User: The target is a DUF4864 domain-containing protein from Alphaproteobacteria: MHKIILFSLFILLSKSVYGEMIKPDPSIGPKEVILIQLKALQKNNSPFDDAGIEQTWEFAHPNNRMYTGPLDNFIRMIKNPSYSMMIDHLEHNIIPVQEQEKSSYYFVELTDSNGKKFGFEWTVEKVEQNGEFKDCWMTVGVSRPMPLSQAS

The starting minibinder is: SMSPGAKRMEIFLNAIANKLAKEGQFDTLERLLKAFLKAKRESGYFGVSPKEVDDLEKKAKALYDKLKKEHDAQ

Computed backbone of the complex, before any changes:
């Protein structure tokens, strides 16, 4: 029965490699939304090319998607110099600034792959409109980068 | 009373200044304050008035000086 055990383990590993995107859910808090997005961007090409950006897109608030969509445009936007430091970044730190019932405001400190530090204003809002995303926290805006390390 | 946009800016500035000062990162804090205020002015003061941004700059400088003085007294 050794072959049956090895086959079962291979199936589990294969499913883990193709892992499903995390979807917005009312049980996911506003800070956790940001963490999901940043962790995905740290490993942008796992399990497939731009999987991290696609995971980030899953939590883009409908009001944000009006300006950043469709997905192909969102991918180009994240790869632009304004946000590309997030792709495969080394470290992040999420600082609560103000957490309210329907809107939550964070400062994100990020260390890019070259060790340079950046700050971002990160705003997450609960979707109030009836539909697929009702009561889900989703990212409505991310500021342009604020350089935090000395340039040289 | 302050506009909602100005209150958000003040809360942000206070939260970040206290964190960076606690970590001793005063050069980083000074650069962040300059970059943040520059970005708000260049956006055309969206959601805030020019006077509100000027008032927040004065508050941010005062907060920086206070936190730096307290740190240097340790």
């Amino acid at each position: 029965m050794h072959k049956i055990i090895l086959f079962s383990l291979f199936i589990l590993l294969s499913k883990s490699v193709y892992g499903e995107m995390i979807k917005p859910d009312p049980s996911i808090g506003p800070k956790e939304v940001i963490l999901i997005q940043l962790k995905a961007l740290q490993k942008n090409n796992s399990p497939f090319d731009d999987a991290g950006i696609e995971q980030t897109w899953e939590f883009a608030h409908p009001n944000n998607r009006m300006y950043t969509g469709p997905l192909d445009n969102f991918i180009r936007m994240i790869k632009n110099p304004s946000y590309s430091m997030m792709i495969d970044h080394l470290e992040h730190n999420i600082i609560p600034v103000q957490e309210q019932e329907k809107s939550s405001y964070y400062f994100v400190e990020l260390t890019d792959s070259n060790g340079k530090k950046f700050g971002f204003e990160w705003t997450v809002e609960k979707v109030e409109q009836n539909g697929e995303f009702k009561d889900c926290w989703m990212t409505v805006g991310v500021s342009r980068p604020m350089p935090l390390s000395q340039a040289s | 009373s302050m506009s909602p946009g100005a209150k958000r800016m003040e809360i942000f500035l206070n939260a970040i200044a206290n964190k960076l000062a606690k970590e001793g990162q005063f050069d980083t804090l000074e650069r962040l304050l300059k970059a943040f205020l520059k970005a708000k002015r260049e956006s055309g003061y969206f959601g805030v008035s020019p006077k509100e941004v000027d008032d927040l700059e004065k508050k941010a400088k005062a907060l920086y000086d206070k936190l730096k003085k307290e740190h240097d007294a340790q």

Every structure and outcome here comes from computation, not laboratory measurement.

The first candidate combines I11T and F12L. Binder Ile11 touches target Val97 and Gln98, and binder Phe12 touches target Val97, Tyr105, Phe107 and Glu121. Is it worth it?

Reply: Probably not; binding is predicted to fall. The binder cannot be placed reliably, so its new contacts are unknown. Both swaps shrink hydrophobic side chains on helix 1, which together may leave too little surface to hold it. The start remains the baseline.

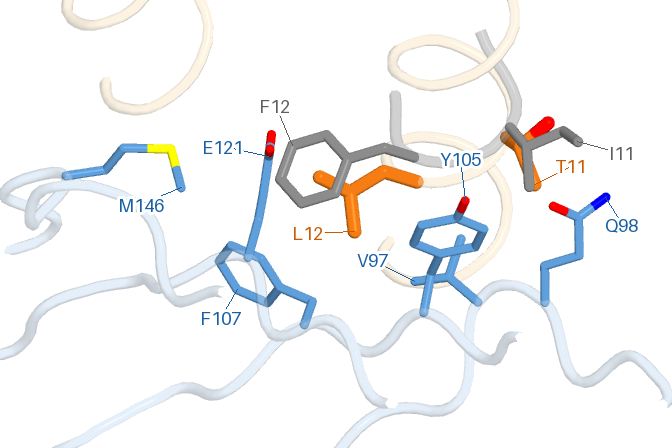
I11T and F12L near target Val97, Gln98, Tyr105 and Phe107, with old side chains gray, new ones orange and target residues blue. The close-ups each come from a single predicted structure, whose polar contacts are dashed; the description keeps to bonds found in a majority of the models.

User: Binder Thr28 has no steady contact. Are T28I and F12W, replacing that same phenylalanine, likely to reinforce the interaction?

Reply: No, they are predicted to undermine it. No dependable binding arrangement emerges, so contacts cannot explain the loss or separate the swaps.

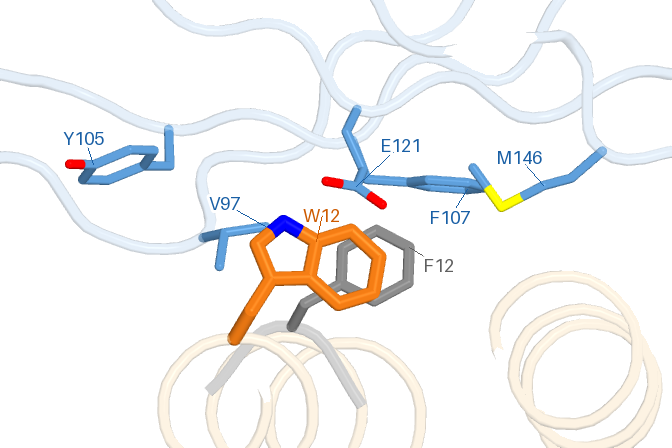
F12W beside target Val97, Tyr105, Phe107 and Glu121.

User: Binder Ile16 touches target Phe107, and binder Lys40 forms a salt bridge with target Glu121. Is I16L with K40R enhancing, neutral or detrimental?

Reply: Detrimental, in the prediction, and the binder's placement is uncertain. Both swaps keep the chemistry but alter the shape, so the fit may matter at either site.

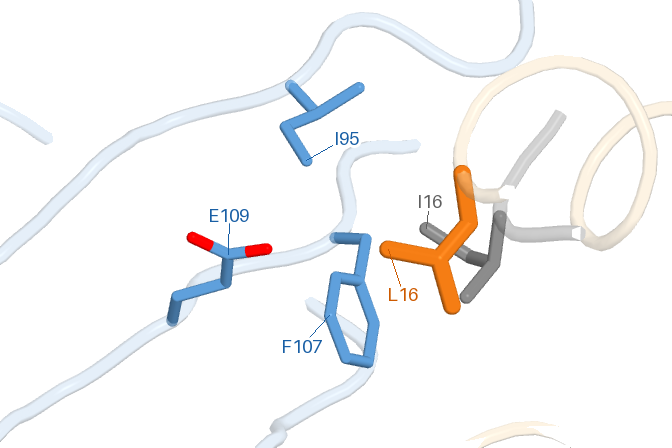
I16L near target Ile95, Phe107 and Glu109.

User: Consider K19Y, where binder Lys19 rests against target Ile95. Does it raise, lower or preserve binding?

Reply: It raises predicted binding greatly. Tyr19 keeps that contact and adds a hydrogen bond to target Asn93, while binder Ala35 gains target Met146. The ring probably covers the hydrophobic isoleucine better than a flexible, charged lysine, with a hydroxyl to reach polar neighbors. This becomes the baseline.

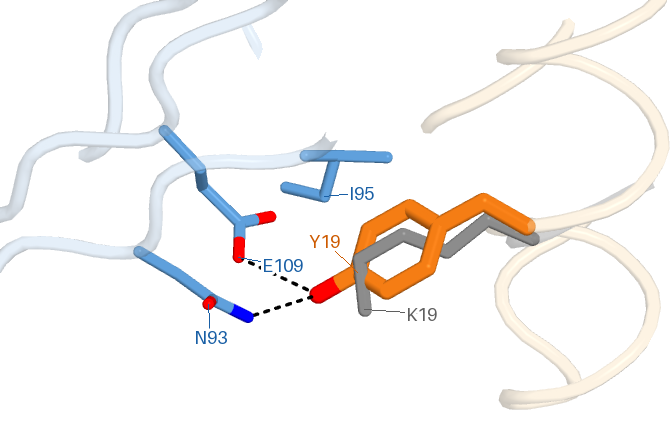
K19Y beside target Asn93, Ile95 and Glu109.

User: Binder Arg8 now touches target Tyr105 and hydrogen-bonds to target Thr123, while binder Arg31 meets target Ser149. Is binding preserved, improved or reduced following R8L and R31I?

Reply: Reduced, by prediction. Leu8 keeps the tyrosine contact without the hydrogen bond, and Ile31 meets target Leu148 and Gln150. Binder Phe12 loses target Phe107, and binder Ala35 loses target Met146. These losses may outweigh the new packing.

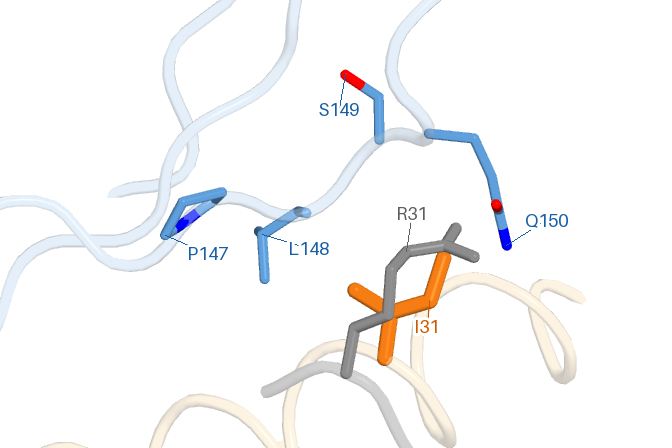
R31I near target Leu148, Ser149 and Gln150.

User: Binder Tyr19 engages target Asn93 and Ile95. Can I order Y19E without worrying about losing binding?

Reply: No, predicted binding drops sharply. Glu19 still touches target Ile95, but the binder shifts, losing its hydrogen bonds to target Asn93 and Thr123. A carboxylate is probably a poor cover for this hydrophobic spot.

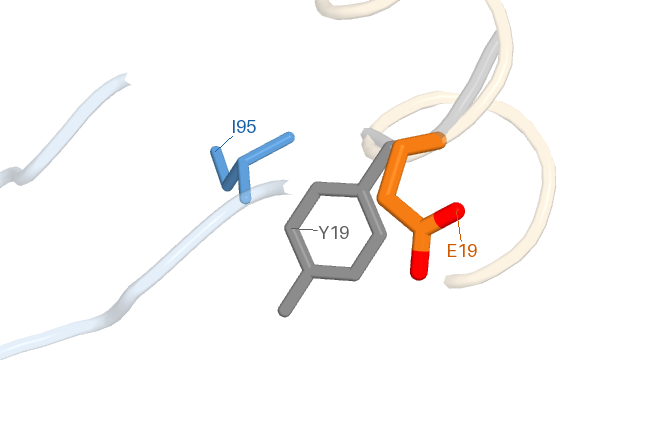
Y19E beside target Ile95, with the old binder laid onto the new pose.

User: I'm thinking about F12L with T28Y. Binder Phe12 touches target Val97, Tyr105, Phe107 and Glu121; binder Thr28 lies against target Leu148 and hydrogen-bonds to its backbone. Worth it?

Reply: Probably, yes. A gain in binding is predicted. Leu12 keeps target Val97 and Phe107, while Tyr28 meets target Asn93 and Glu109, hydrogen-bonding to the latter. The binder shifts, bringing its Ile16 and Leu20 onto target Ile95 and its Tyr19 onto target Pro96, though Tyr19 gives up its hydrogen bond. Broader coverage of the target's strands may explain the gain, but neither swap is isolated. Both enter the baseline.

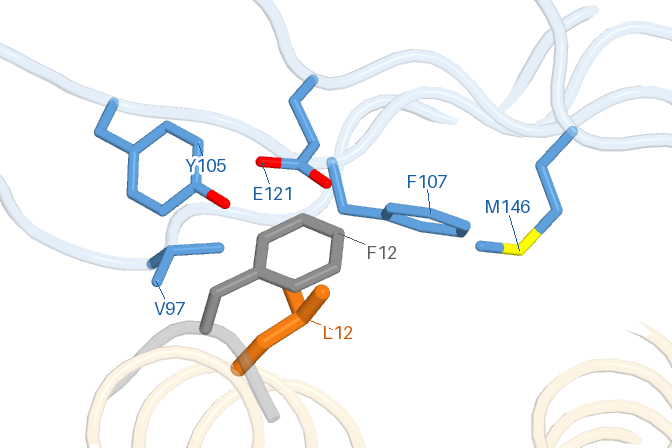
F12L near target Val97, Tyr105, Phe107 and Glu121.

User: Binder Arg31 now has no consistent partner. Is R31K likely to reinforce the interaction?

Reply: No, it is expected to weaken it. Lys31 also lacks a steady partner, so the contacts do not explain this.

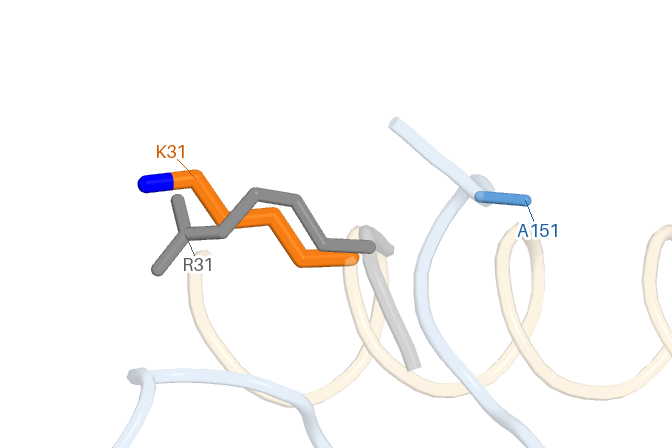
R31K near target Ala151.

User: Binder Tyr19 touches target Ile95 and Pro96, and binder Leu32, on helix 2, touches target Phe107. How would you classify Y19F with L32A?

Reply: Strongly detrimental to predicted affinity. The binder moves, with Phe19 meeting target Ile95, Glu109 and Leu148, and Ala32 meeting target Met146. Binder Ile16 and Leu20 both leave target Ile95. Losing either the hydroxyl or the leucine's bulk could unsettle the fit.

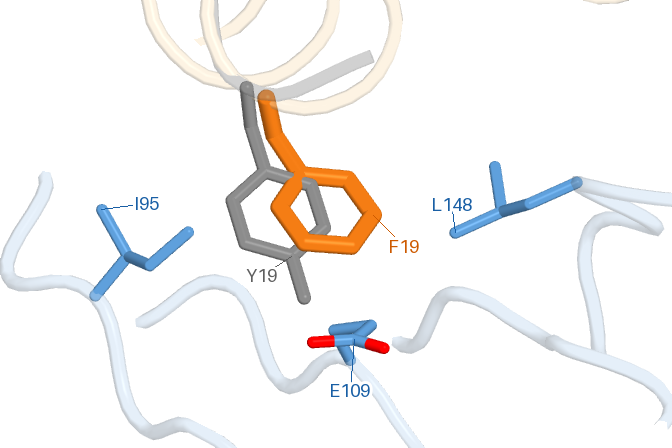
Y19F near target Ile95, Glu109 and Leu148, with the old binder laid onto the new pose.

User: Consider R31I with A35L. Binder Arg31 has no steady contact, and binder Ala35 touches target Leu148. Does binding rise, fall or hold?

Reply: It is predicted to fall steeply. Ile31 finds no partner, while Leu35 reaches target Leu148, Ser149 and Gln150. Position 35 may suit a small side chain, but the contacts show no clear cause.

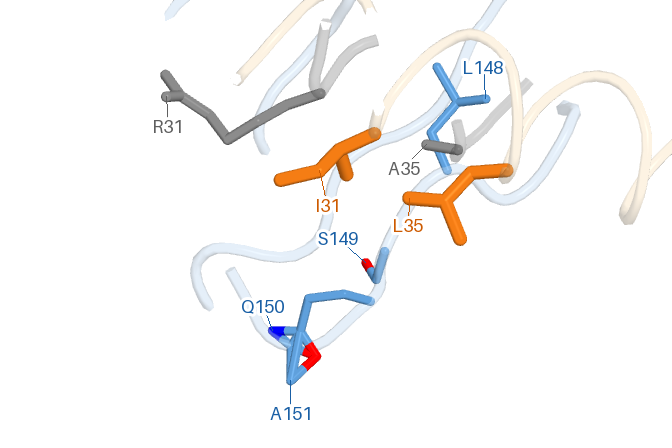
A35L and R31I beside target Leu148, Ser149, Gln150 and Ala151.

User: Binder Ile16 touches target Ile95 and Phe107. What happens to binding following I16V, plus R31M at the unengaged arginine?

Reply: It is greatly reduced in the model. Val16 keeps both partners, and Met31 grazes target Leu148. However, binder Tyr19, Leu20 and Leu32 lose target Pro96, Ile95 and Phe107, respectively. The shorter valine may loosen the surrounding packing, though the methionine could contribute.

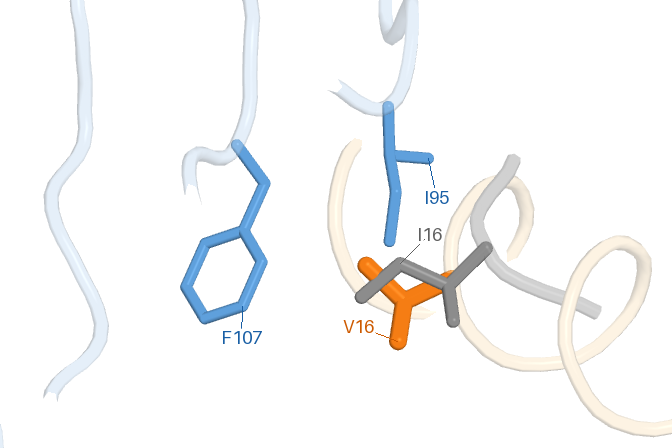
I16V beside target Ile95 and Phe107.

User: Binder Tyr28 engages target Asn93 and Glu109, while binder Val53, on helix 3, has no lasting contact. Can I safely order Y28M with V53T?

Reply: No, a large loss of binding is expected. Met28 keeps only target Asn93, and binder Leu32 leaves target Phe107. Methionine may suit this polar patch poorly, or threonine may disturb helix 3; the contacts cannot say which.

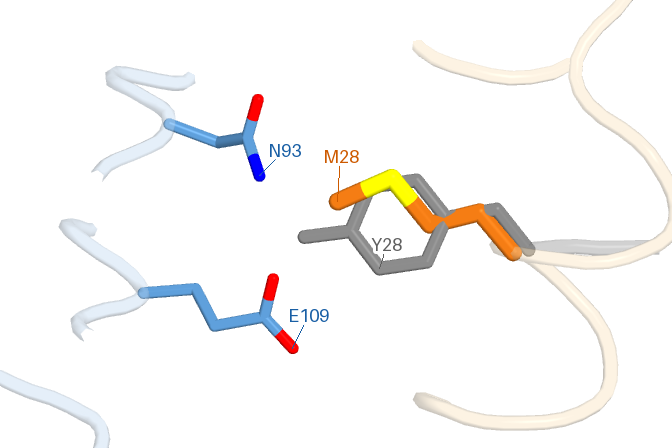
Y28M beside target Asn93 and Glu109.

User: Binder Ala15 sits against target Val97, and binder Lys38 has no regular partner. Is a candidate with A15V and K38Q worthwhile?

Reply: Probably not; predicted binding falls a long way. Val15 touches target Ile95 and Val97, and Gln38 stays unengaged. The binder shifts, taking its Ile16 and Leu20 off target Ile95 and its Tyr19 off target Pro96. The branched valine may be too bulky for helix 1 to sit as before, although its effect is not isolated.

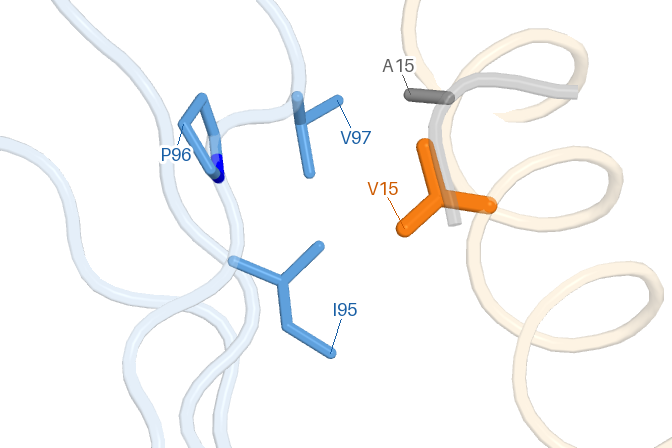
A15V beside target Ile95, Pro96 and Val97.

User: Binder Phe36 touches target Phe107 and Met146, and binder Lys40 now lacks a steady partner. Are F36I and K40E likely to reinforce the interaction?

Reply: Yes, it is predicted to be reinforced. Ile36 keeps both partners, and Glu40 has none. Binder Leu12 loses target Val97, but binder Tyr45, in a loop, gains hydrogen bonds to target Glu121 and Ser143. The smaller side chain or the reversed charge may help that loop settle. Both swaps join the baseline.

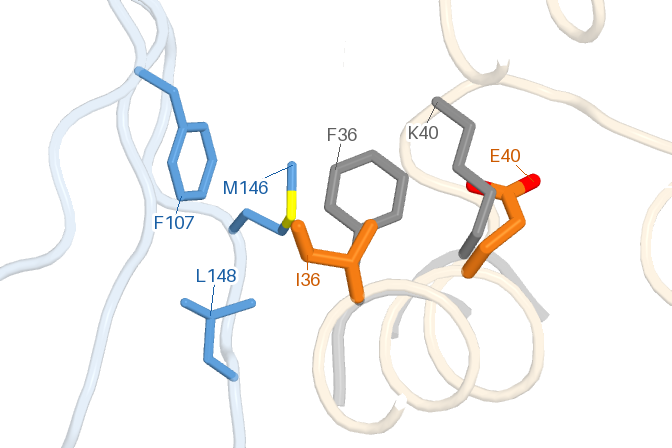
F36I and K40E with target Phe107, Met146 and Leu148.

User: Binder Ala15 touches target Val97, and binder Tyr28 now hydrogen-bonds to target Asn93 and Glu109. Is A15G with Y28K enhancing, neutral or detrimental?

Reply: Neutral for predicted affinity, so the baseline stands. Gly15 only brushes target Pro96 and Val97, and Lys28 just reaches target Asn93. The tyrosine's hydrogen bonds therefore seem dispensable here. A positive charge near target Glu109 might compensate, but no salt bridge appears, and the contacts leave the result unexplained.

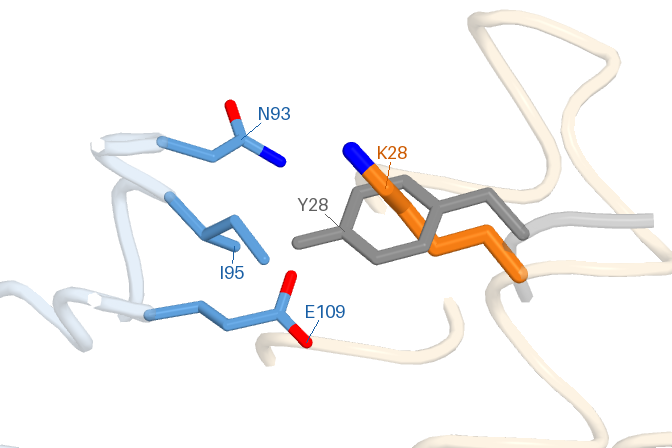
Y28K near target Asn93, Ile95 and Glu109.

User: Consider R8H, where binder Arg8 now forms a salt bridge with target Glu121. Does it raise, lower or preserve binding?

Reply: It preserves modelled binding, and the baseline is unchanged. His8 hydrogen-bonds to target Tyr105 and Glu121 and lies against that tyrosine, while binder Tyr45 loses its hold on the glutamate. The gains and losses may cancel.

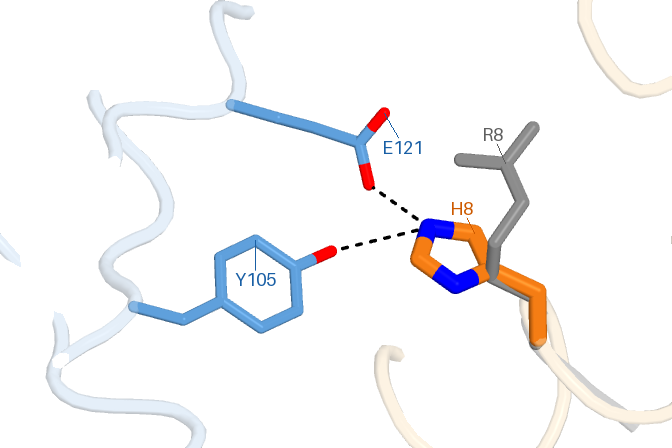
R8H beside target Tyr105 and Glu121.

User: Binder Arg31 now touches target Ser152 and sits close to the similarly charged target Lys117. Is binding preserved, improved or reduced following R31H?

Reply: Preserved, according to the prediction. His31 makes no consistent contact, so relief from charge repulsion may offset the lost packing. The baseline keeps its arginine.

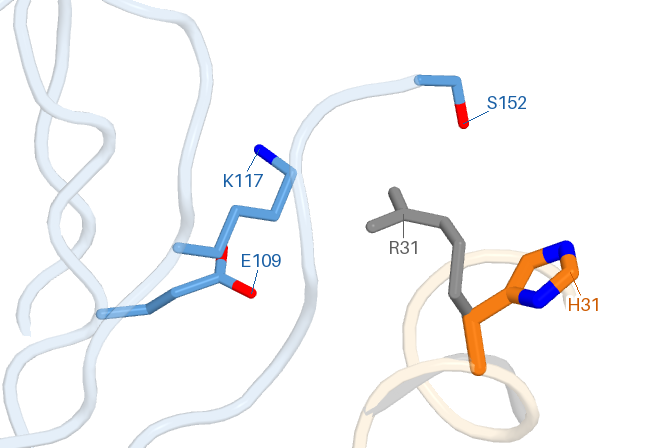
R31H near target Glu109, Lys117 and Ser152.

User: Binder Tyr19 covers target Ile95 and Pro96 and hydrogen-bonds to target Lys31. Binder Tyr45 touches target Glu121, Arg144 and Met146, with hydrogen bonds to target Glu121, Ser143 and the Arg144 backbone. Can I order Y19L with Y45L without risking binding?

Reply: No, binding is expected to drop. Leu19 keeps only target Ile95, and Leu45 only target Met146. Binder Phe46 gains target Glu121, but binder Leu20 leaves target Ile95. Leucine lacks tyrosine's reach and hydroxyl, which could matter at either site.

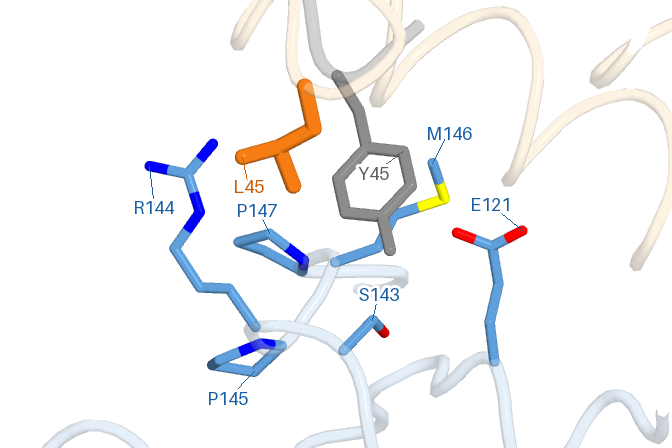
Y45L beside target Glu121, Ser143, Arg144 and Met146.

User: Which candidate is best overall, and what does this target want from a binder?

Reply: The best carries F12L, K19Y, T28Y, F36I and K40E. It is predicted to bind far better than the start, with a confidently modelled interface.

Its sequence is: SMSPGAKRMEILLNAIANYLAKEGQFDYLERLLKAILKAERESGYFGVSPKEVDDLEKKAKALYDKLKKEHDAQ

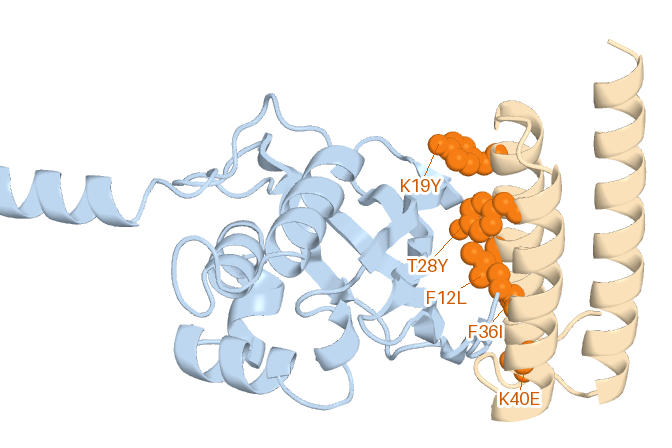
The whole final complex, with the target pale blue, the binder pale orange and side chains that differ from the start as orange spheres.

The predictions favor hydrophobic cover for target Ile95, Phe107 and Met146, supplied by binder Leu12, Ile16 and Leu20 on helix 1 and Leu32 and Ile36 on helix 2. Around that patch they favor tyrosines that both pack and hydrogen-bond. Binder Tyr19 has the clearest support, since it brings a large gain on its own. Binder Tyr45 reaches target Glu121 and Ser143, and binder Tyr28 reaches target Asn93 and Glu109, although lysine is tolerated there alongside A15G.

Small side chains appear preferable at binder positions 15 and 35, facing target Val97 and Leu148, while binder positions 8 and 31 accept arginine or histidine. The predictions disfavor a charged residue at binder position 19 and lysine at 31. Less certainly, because those swaps come in pairs, they also disfavor replacing binder Ile16, shrinking Leu32, making position 31 hydrophobic or taking the hydroxyls from Tyr19 and Tyr45.